# Shaping a minibinder against a PadR-domain protein

The target is a protein from Cytophagales that contains the N-terminal domain of a PadR transcription regulator. The site combines a helical surface of aromatic, aliphatic and polar residues with neighbouring strands and loops rich in positive charge.

Target sequence: MPQETISTQEEIVLLSVGSLEPEAYAYGIQKEIKLQANLNWSIGTIHTILYRLDKKGLVKSEMGGSSEKRGGRSKRLYSLTAKGFRSVETIQETRQAMWSKLVTNRPSF

Starting minibinder, 68 residues: MTEEERKERMEQIAFVLRSRLEDYDYYGKEPDGENLNKKEYESLLEQFKRLSGLKTEEEVIEYLKENQ

Predicted starting complex, target first:
């Protein structure tokens, strides 16, 4: 299946979704990316990336959980599919292997 | 722009607009932060109007509810 290079933006959102489950909602994802990567992406950018990931089968969503709901309101929660998890797992494995060789060759600056 | 490209662009924008409306409905206020979020919503709304031929925000919202 010739599917799927993923962009750096997509990778960052996938990682944020996975780290925030079972409460990965759009504003939470935005805040996590600011906290962990110091990137100030708009909520519209987050939703655009989530659209692309959903079309690629890398995330899924459902309406769910809210501790502060009134009148039965829910918020949309995102999660990784198995394919989504595998995509970032593969990237992390490759990066870790390459990083290890870099550190061995240049152990101090 | 091909008809296929126009439909794909509309589908993407519709998804983002629906997501923003769900956020507002749940929170009852604008997100913390920035004029950027509001200007971005307005820009997406205008793009959707041009692509769809719809003329008002109200027509767009009705369309989004009916065409999920």

Every structure here is a computed model, and every effect on binding is predicted by scoring such models, with nothing measured. Each variant is built on, and compared with, the working design, the best so far. Residues belong to the binder unless marked as the target's.

## Two helices and their connecting loop

What happens with Asp23Tyr + Pro31Leu? The variant is far inferior by the score. In the starting design, Asp23 in the first helix hydrogen-bonds to target His47, and both it and the loop's Pro31 rest against target Tyr27. The larger replacements may crowd this patch, but no reliable pose emerges to confirm that.

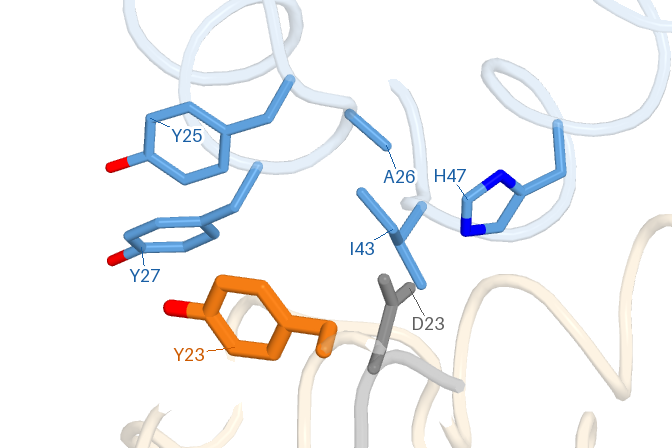
Asp23Tyr near target Tyr27 and His47, with the old side chain gray, the new one orange and target residues blue. The close-ups each come from a single predicted structure, whose polar contacts are dashed; the text counts only contacts that most of the models share.

How does Pro31Phe + Glu40Asp fare? By the score, it too is far inferior. Glu40, in the second helix, hydrogen-bonds to target Ser42 and the backbone of target Gly44, and aspartate has less reach. The variant's placement is uncertain, however, and neither substitution can be singled out.

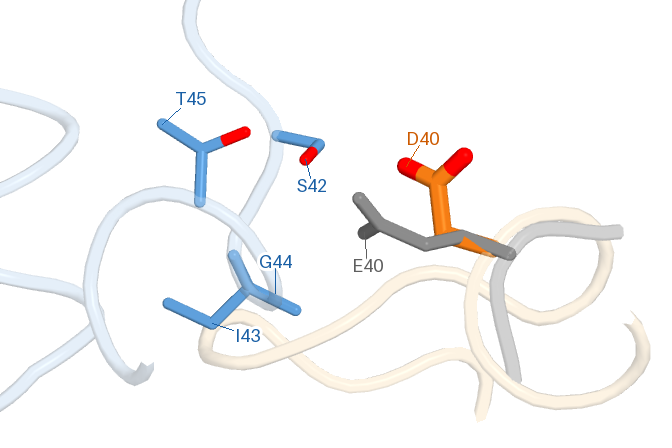
Glu40Asp beside target Ser42 and Gly44.

And Ser19Gly + Glu40Asp? This pair is superior by the score and enters the working design. Gly19 only grazes target His47, where serine packed, and Asp40 gives up the glutamate's hydrogen bonds. Meanwhile, Phe15 gains contact with target Asp54. Removing the serine side chain may let the helix settle differently, though the contacts do not clearly explain the gain.

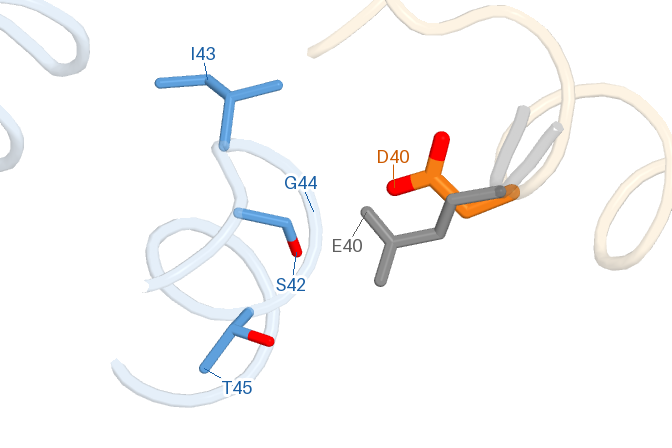
Glu40Asp against the target stretch from Ser42 to Thr45.

What does Pro31Phe + Glu34Asp + Lys49Gln do? It gives an inferior score. Phe31 lies against target Tyr27 as proline did, while positions 34 and 49 make no lasting target contact before or after. New contacts appear elsewhere, including a salt bridge from Glu30 to target Arg70, so the decline goes unexplained.

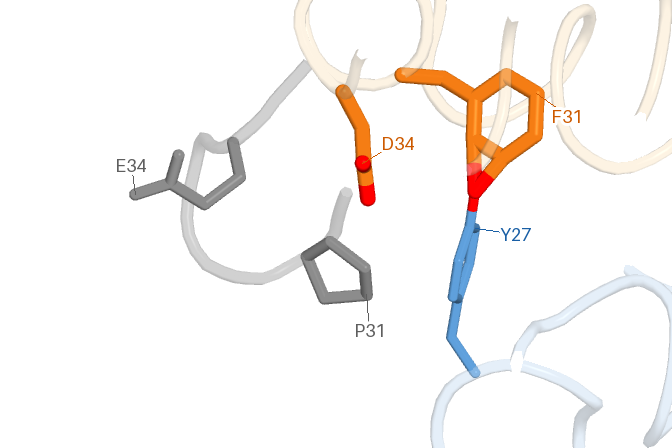
Pro31Phe and Glu34Asp, shown with target Tyr27.

## Along the first helix and around the turn

Where does Phe15Val + Glu30Tyr leave us? With a variant far inferior by the score. Phe15 spreads across target Leu50, Tyr51 and Asp54, whereas the loop's Glu30 merely brushes target Tyr27. Valine probably cannot cover the same surface as the ring, although the variant has no dependable pose to inspect.

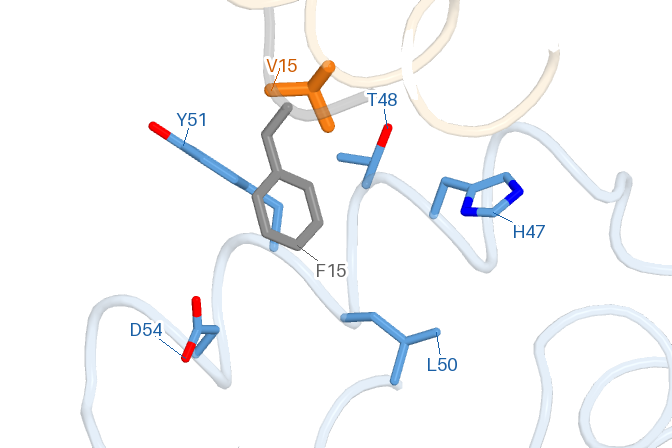
Phe15Val facing target Leu50, Tyr51 and Asp54.

What about Phe15Tyr + Tyr26Arg? The score rates it inferior. Tyr15 keeps the partners of phenylalanine. Tyr26, however, lay against target Arg70, Arg73, Ser74 and Lys75, and arginine retains only the serine, hydrogen-bonding to its backbone. Lost packing and added positive charge among basic residues are plausible costs.

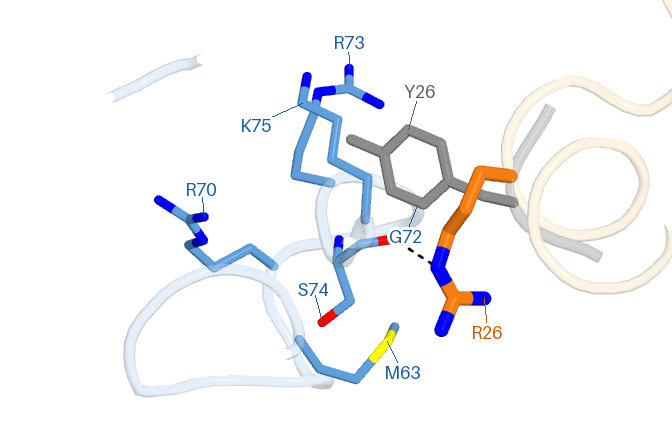
Tyr26Arg among target Arg70, Arg73, Ser74 and Lys75.

How does Asp23Thr + Glu30Asp compare? It is far inferior by the score and cannot be placed with confidence. Threonine may fail to reproduce the hydrogen bond from Asp23 to target His47, and its branched side chain suits helices poorly. Shortening Glu30 alters only a glancing contact.

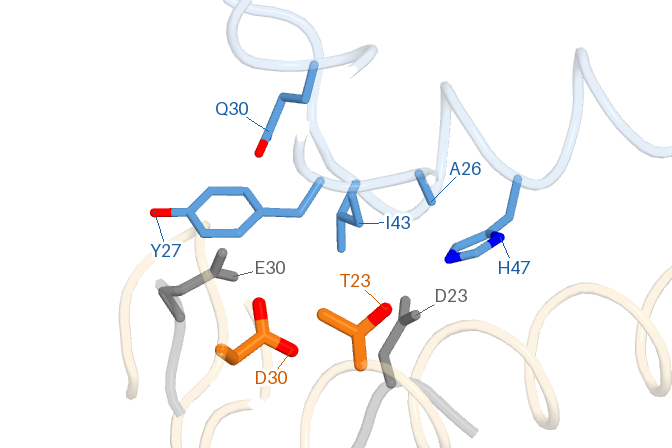
Asp23Thr and Glu30Asp near target Tyr27, Ile43 and His47.

What follows from Tyr27Gln + Glu30Asp? The score is about level, and the working design stays. The binder's Tyr27 packs against target Tyr25 and Tyr27; glutamine keeps only the latter, while Asp30 skims target Ile43. The ring at position 27 seems dispensable in this setting.

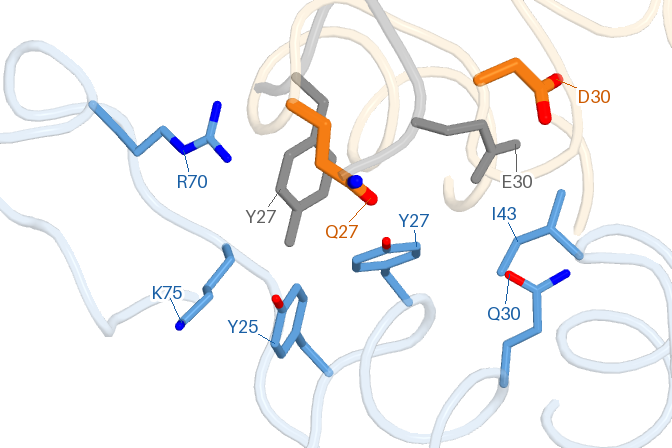
Tyr27Gln and Glu30Asp with target Tyr25, Tyr27 and Ile43.

And if we make Phe15Tyr + Val16Leu? The result is inferior by the score. Both positions keep their partners, which for residue 16 are target His47 and Thr48. Yet Glu8 loses its salt bridge to target Lys55, and Arg20 stops packing against target Ile43 and His47. The added bulk may nudge the helix away.

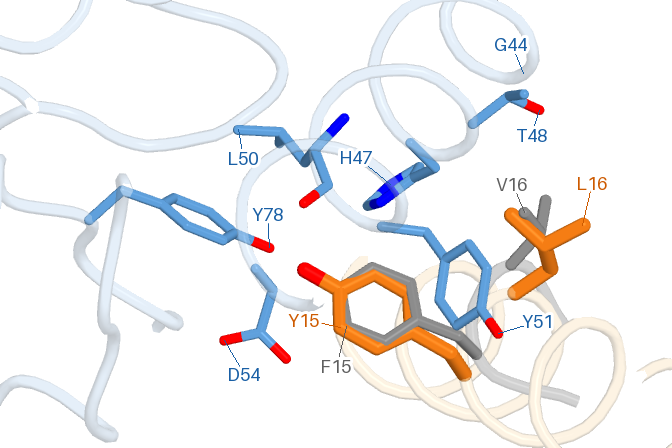
Phe15Tyr and Val16Leu over target His47, Thr48 and Tyr51.

What comes of Gly19Leu + Glu22Trp + Tyr27Ile? A far inferior score, with no trustworthy pose. Leucine adds bulk where Gly19 sits close to target His47, tryptophan cannot keep the salt bridge from Glu22 to target Arg76, and isoleucine replaces a ring that meets target Tyr25 and Tyr27. Any of these could contribute.

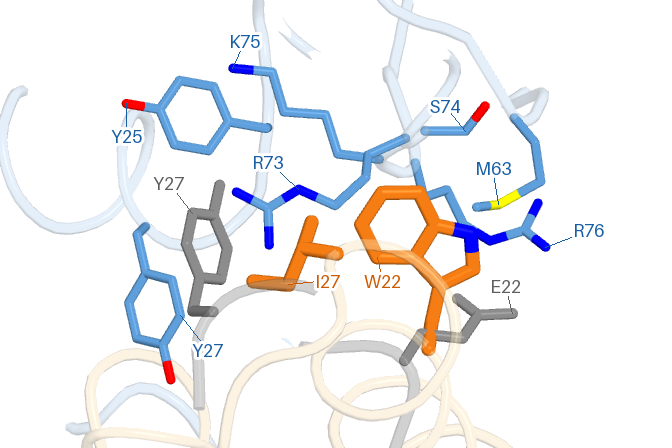
Tyr27Ile and Glu22Trp near target Tyr25, Tyr27 and Arg76.

How does Asp23Leu + Pro31Phe + Leu44Tyr turn out? It is superior by the score, and all three substitutions carry forward. Leu23 forgoes the hydrogen bond to target His47, but both it and Phe31 now pack against target Ile43 as well as target Tyr27. Tyr44 reaches target Gly44 from the second helix, where leucine made no steady contact. Elsewhere, Glu11 gains a hydrogen bond to target Tyr51, and Arg20 loosens its packing.

A shared hydrophobic cluster is a reasonable explanation. Notice that Pro31Phe also appeared in two inferior variants: a combination's outcome need not apply to each member.

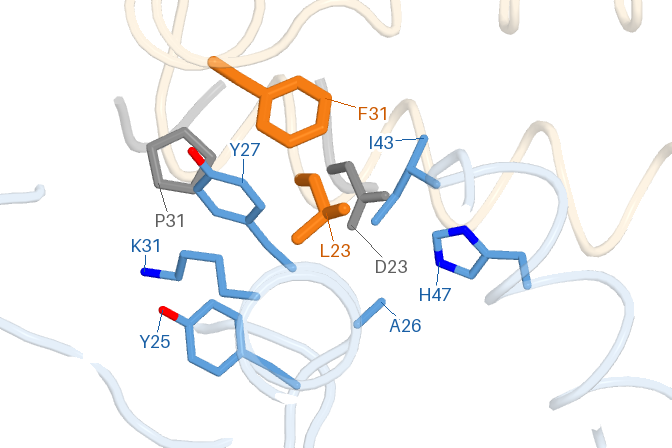
Asp23Leu and Pro31Phe around target Tyr27 and Ile43.

## The target's Tyr51 helix and basic loop

What is the effect of Phe15Arg + Gly19Val? The variant scores as far inferior, and its pose is unresolved. Arginine puts a charge where Phe15 covers target His47, Leu50 and Tyr51, while valine may need more room than the glycine position offers.

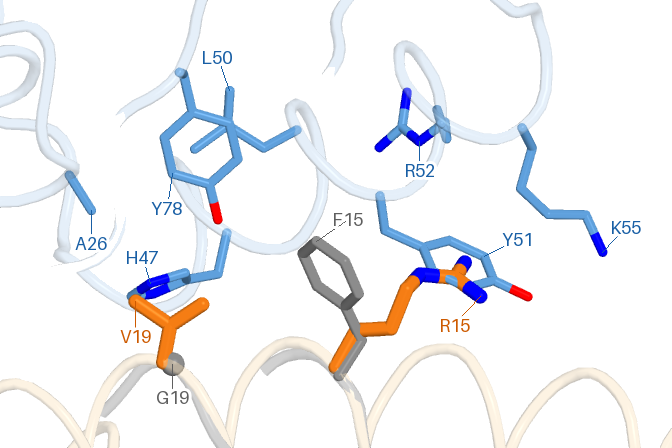
Phe15Arg and Gly19Val beside target His47, Leu50 and Tyr51.

What should we expect from Gln12Asn + Asp25Glu? It proves far inferior by the score. Gln12 rests on target Thr48 and Tyr51, and Asp25 has a backbone hydrogen bond with target Arg73. Each side chain changes by just one methylene, so reach may matter, but without a credible pose the size of the loss remains unexplained.

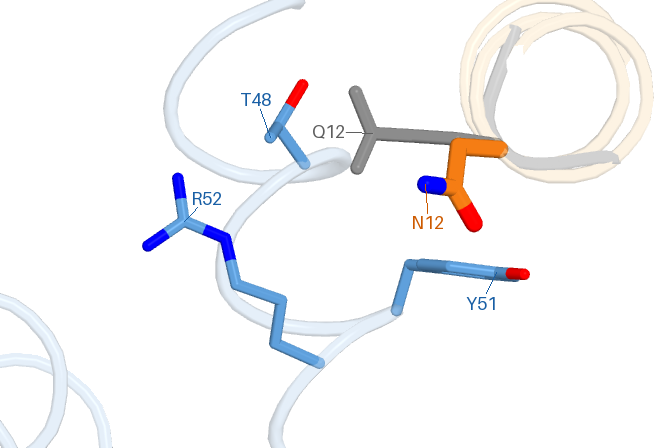
Gln12Asn near target Thr48, Tyr51 and Arg52.

How about Val16Leu + Tyr26Asp + Glu30Gln? Again the score is far inferior and the placement uncertain. Val16 fits against target Gly44, His47 and Thr48, where leucine may be too large. The other substitutions remove the Tyr26 ring from the basic loop and the charge that now pairs Glu30 with target Arg70. Aspartate's complementary charge does not rescue the combination.

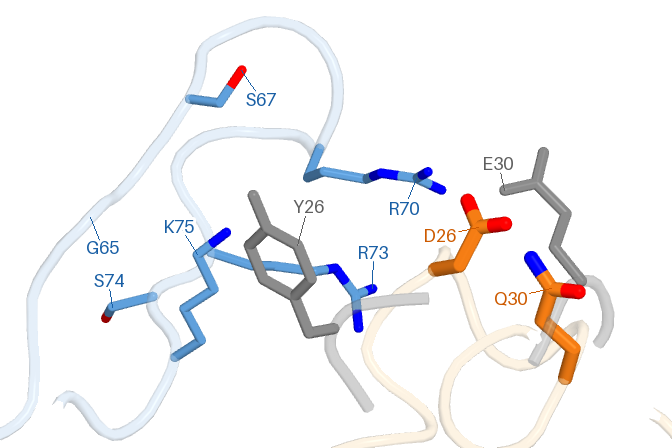
Tyr26Asp and Glu30Gln by target Arg70, Arg73 and Lys75.

Where does Phe15Arg + Phe31Tyr land? It is far inferior by the score, with no settled pose. Arginine again replaces the ring over target Leu50 and Tyr51, while tyrosine adds a hydroxyl where Phe31 meets target Tyr27 and Ile43. Burying either polar group could be costly.

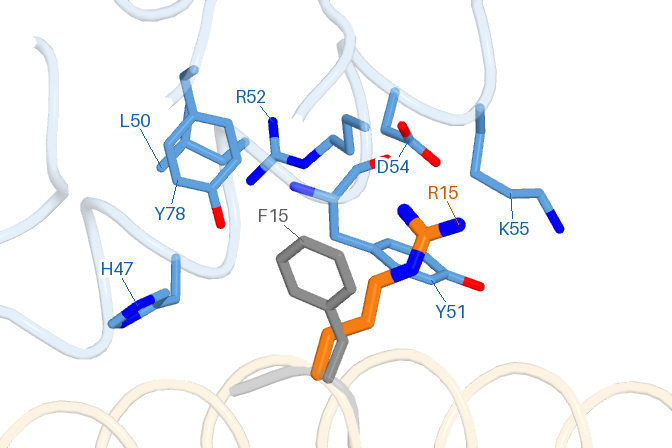
Phe15Arg opposite target His47, Leu50 and Tyr51.

What do we get from Glu11Trp + Leu23Trp? A variant whose score is far inferior. Tryptophan cannot reproduce the salt bridge from Glu11 to target Lys55, and it may overfill the space Leu23 occupies against target Tyr27 and Ile43. The modelled arrangement is too uncertain to check this.

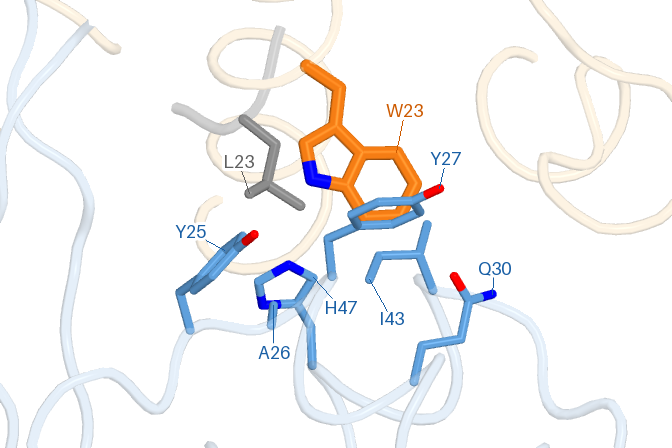
Leu23Trp among target Tyr27, Ile43 and His47.

And Phe15Val + Glu30Asp? By the score, it is far inferior. Val15 keeps target Tyr51 but loses target His47 and Leu50, and Asp30 drops the salt bridge to target Arg70. Leu23 and Phe31 also shed some packing, suggesting that the shorter side chains unsettle the wider interface.

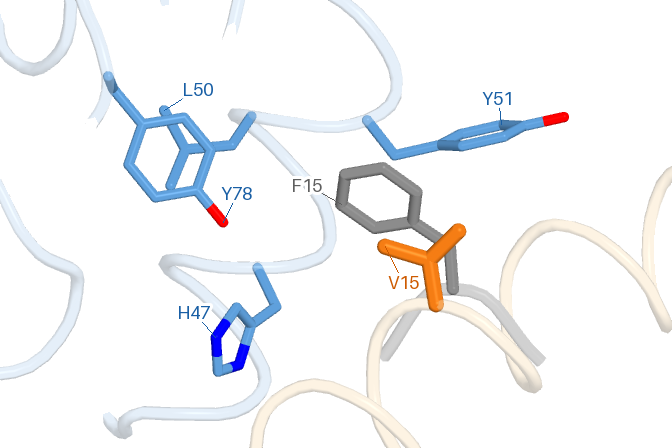
Phe15Val with target His47, Leu50, Tyr51 and Tyr78.

## Around the target's Ile43

What happens with Glu8Leu + Arg20Ile? The variant is superior by the score and becomes the working design. Ile20 packs against target Ile43, which arginine was only grazing. Leu8 loses the glutamate's hydrogen bond to target Tyr51, and Glu11 loses its own. Better hydrophobic contact may outweigh those losses, though neither substitution is tested alone.

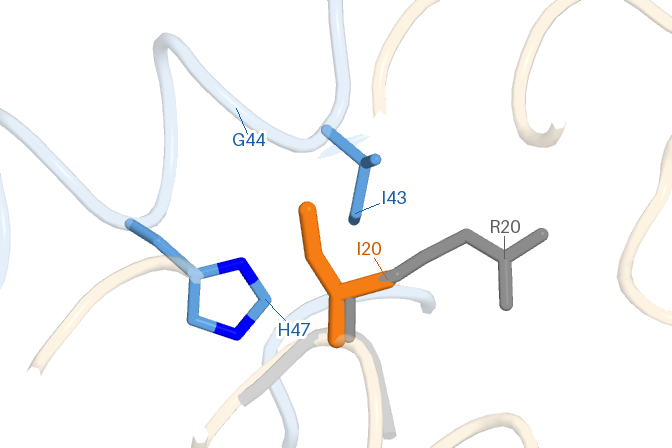
Arg20Ile beside target Ile43, Gly44 and His47.

How does Gly19Leu + Leu23Ser + Asn37Trp fare? It is far inferior by the score and yields no reliable pose. Serine withdraws hydrophobic surface from target Tyr27 and Ile43. Leu19 may crowd target His47, and tryptophan may not fit where Asn37 meets target Ile43.

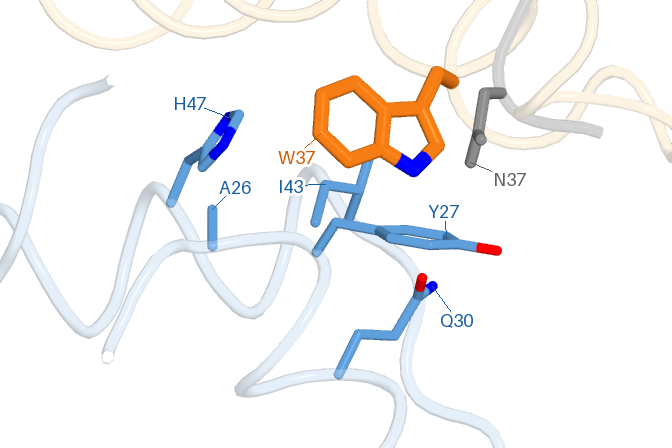
Asn37Trp near target Tyr27, Gln30 and Ile43.

## The whole interface

The best design overall carries Glu8Leu + Ser19Gly + Arg20Ile + Asp23Leu + Pro31Phe + Glu40Asp + Leu44Tyr. It is far superior to the start by the score, and its interface is predicted with confidence.

Final sequence: MTEEERKLRMEQIAFVLRGILELYDYYGKEFDGENLNKKDYESYLEQFKRLSGLKTEEEVIEYLKENQ

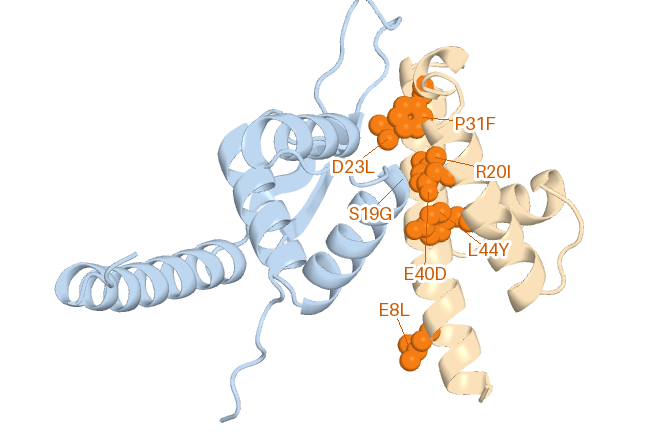
The final complex, with the target pale blue, the binder pale orange and side chains that differ from the start as orange spheres.

So what does this target want? The predictions favor a hydrophobic centre, with Ile20, Leu23 and Phe31 gathered around target Ile43 and the latter two also covering target Tyr27. Along the first helix, they favor phenylalanine at 15 against target Leu50 and Tyr51, glutamine at 12, compact valine at 16 and glycine at 19. Tyr26 supplies a ring to the basic loop, while Asp40 and Tyr44 meet target Gly44. Glutamates at 11, 22 and 30 pair with target Lys55, Arg76 and Arg70, respectively.

The predictions disfavor combinations that replace Phe15 or Tyr26, enlarge positions 16 or 19, put a large aromatic at 23, or remove those salt bridges. Because the substitutions all come in groups, each preference is an inference that may depend on its neighbours.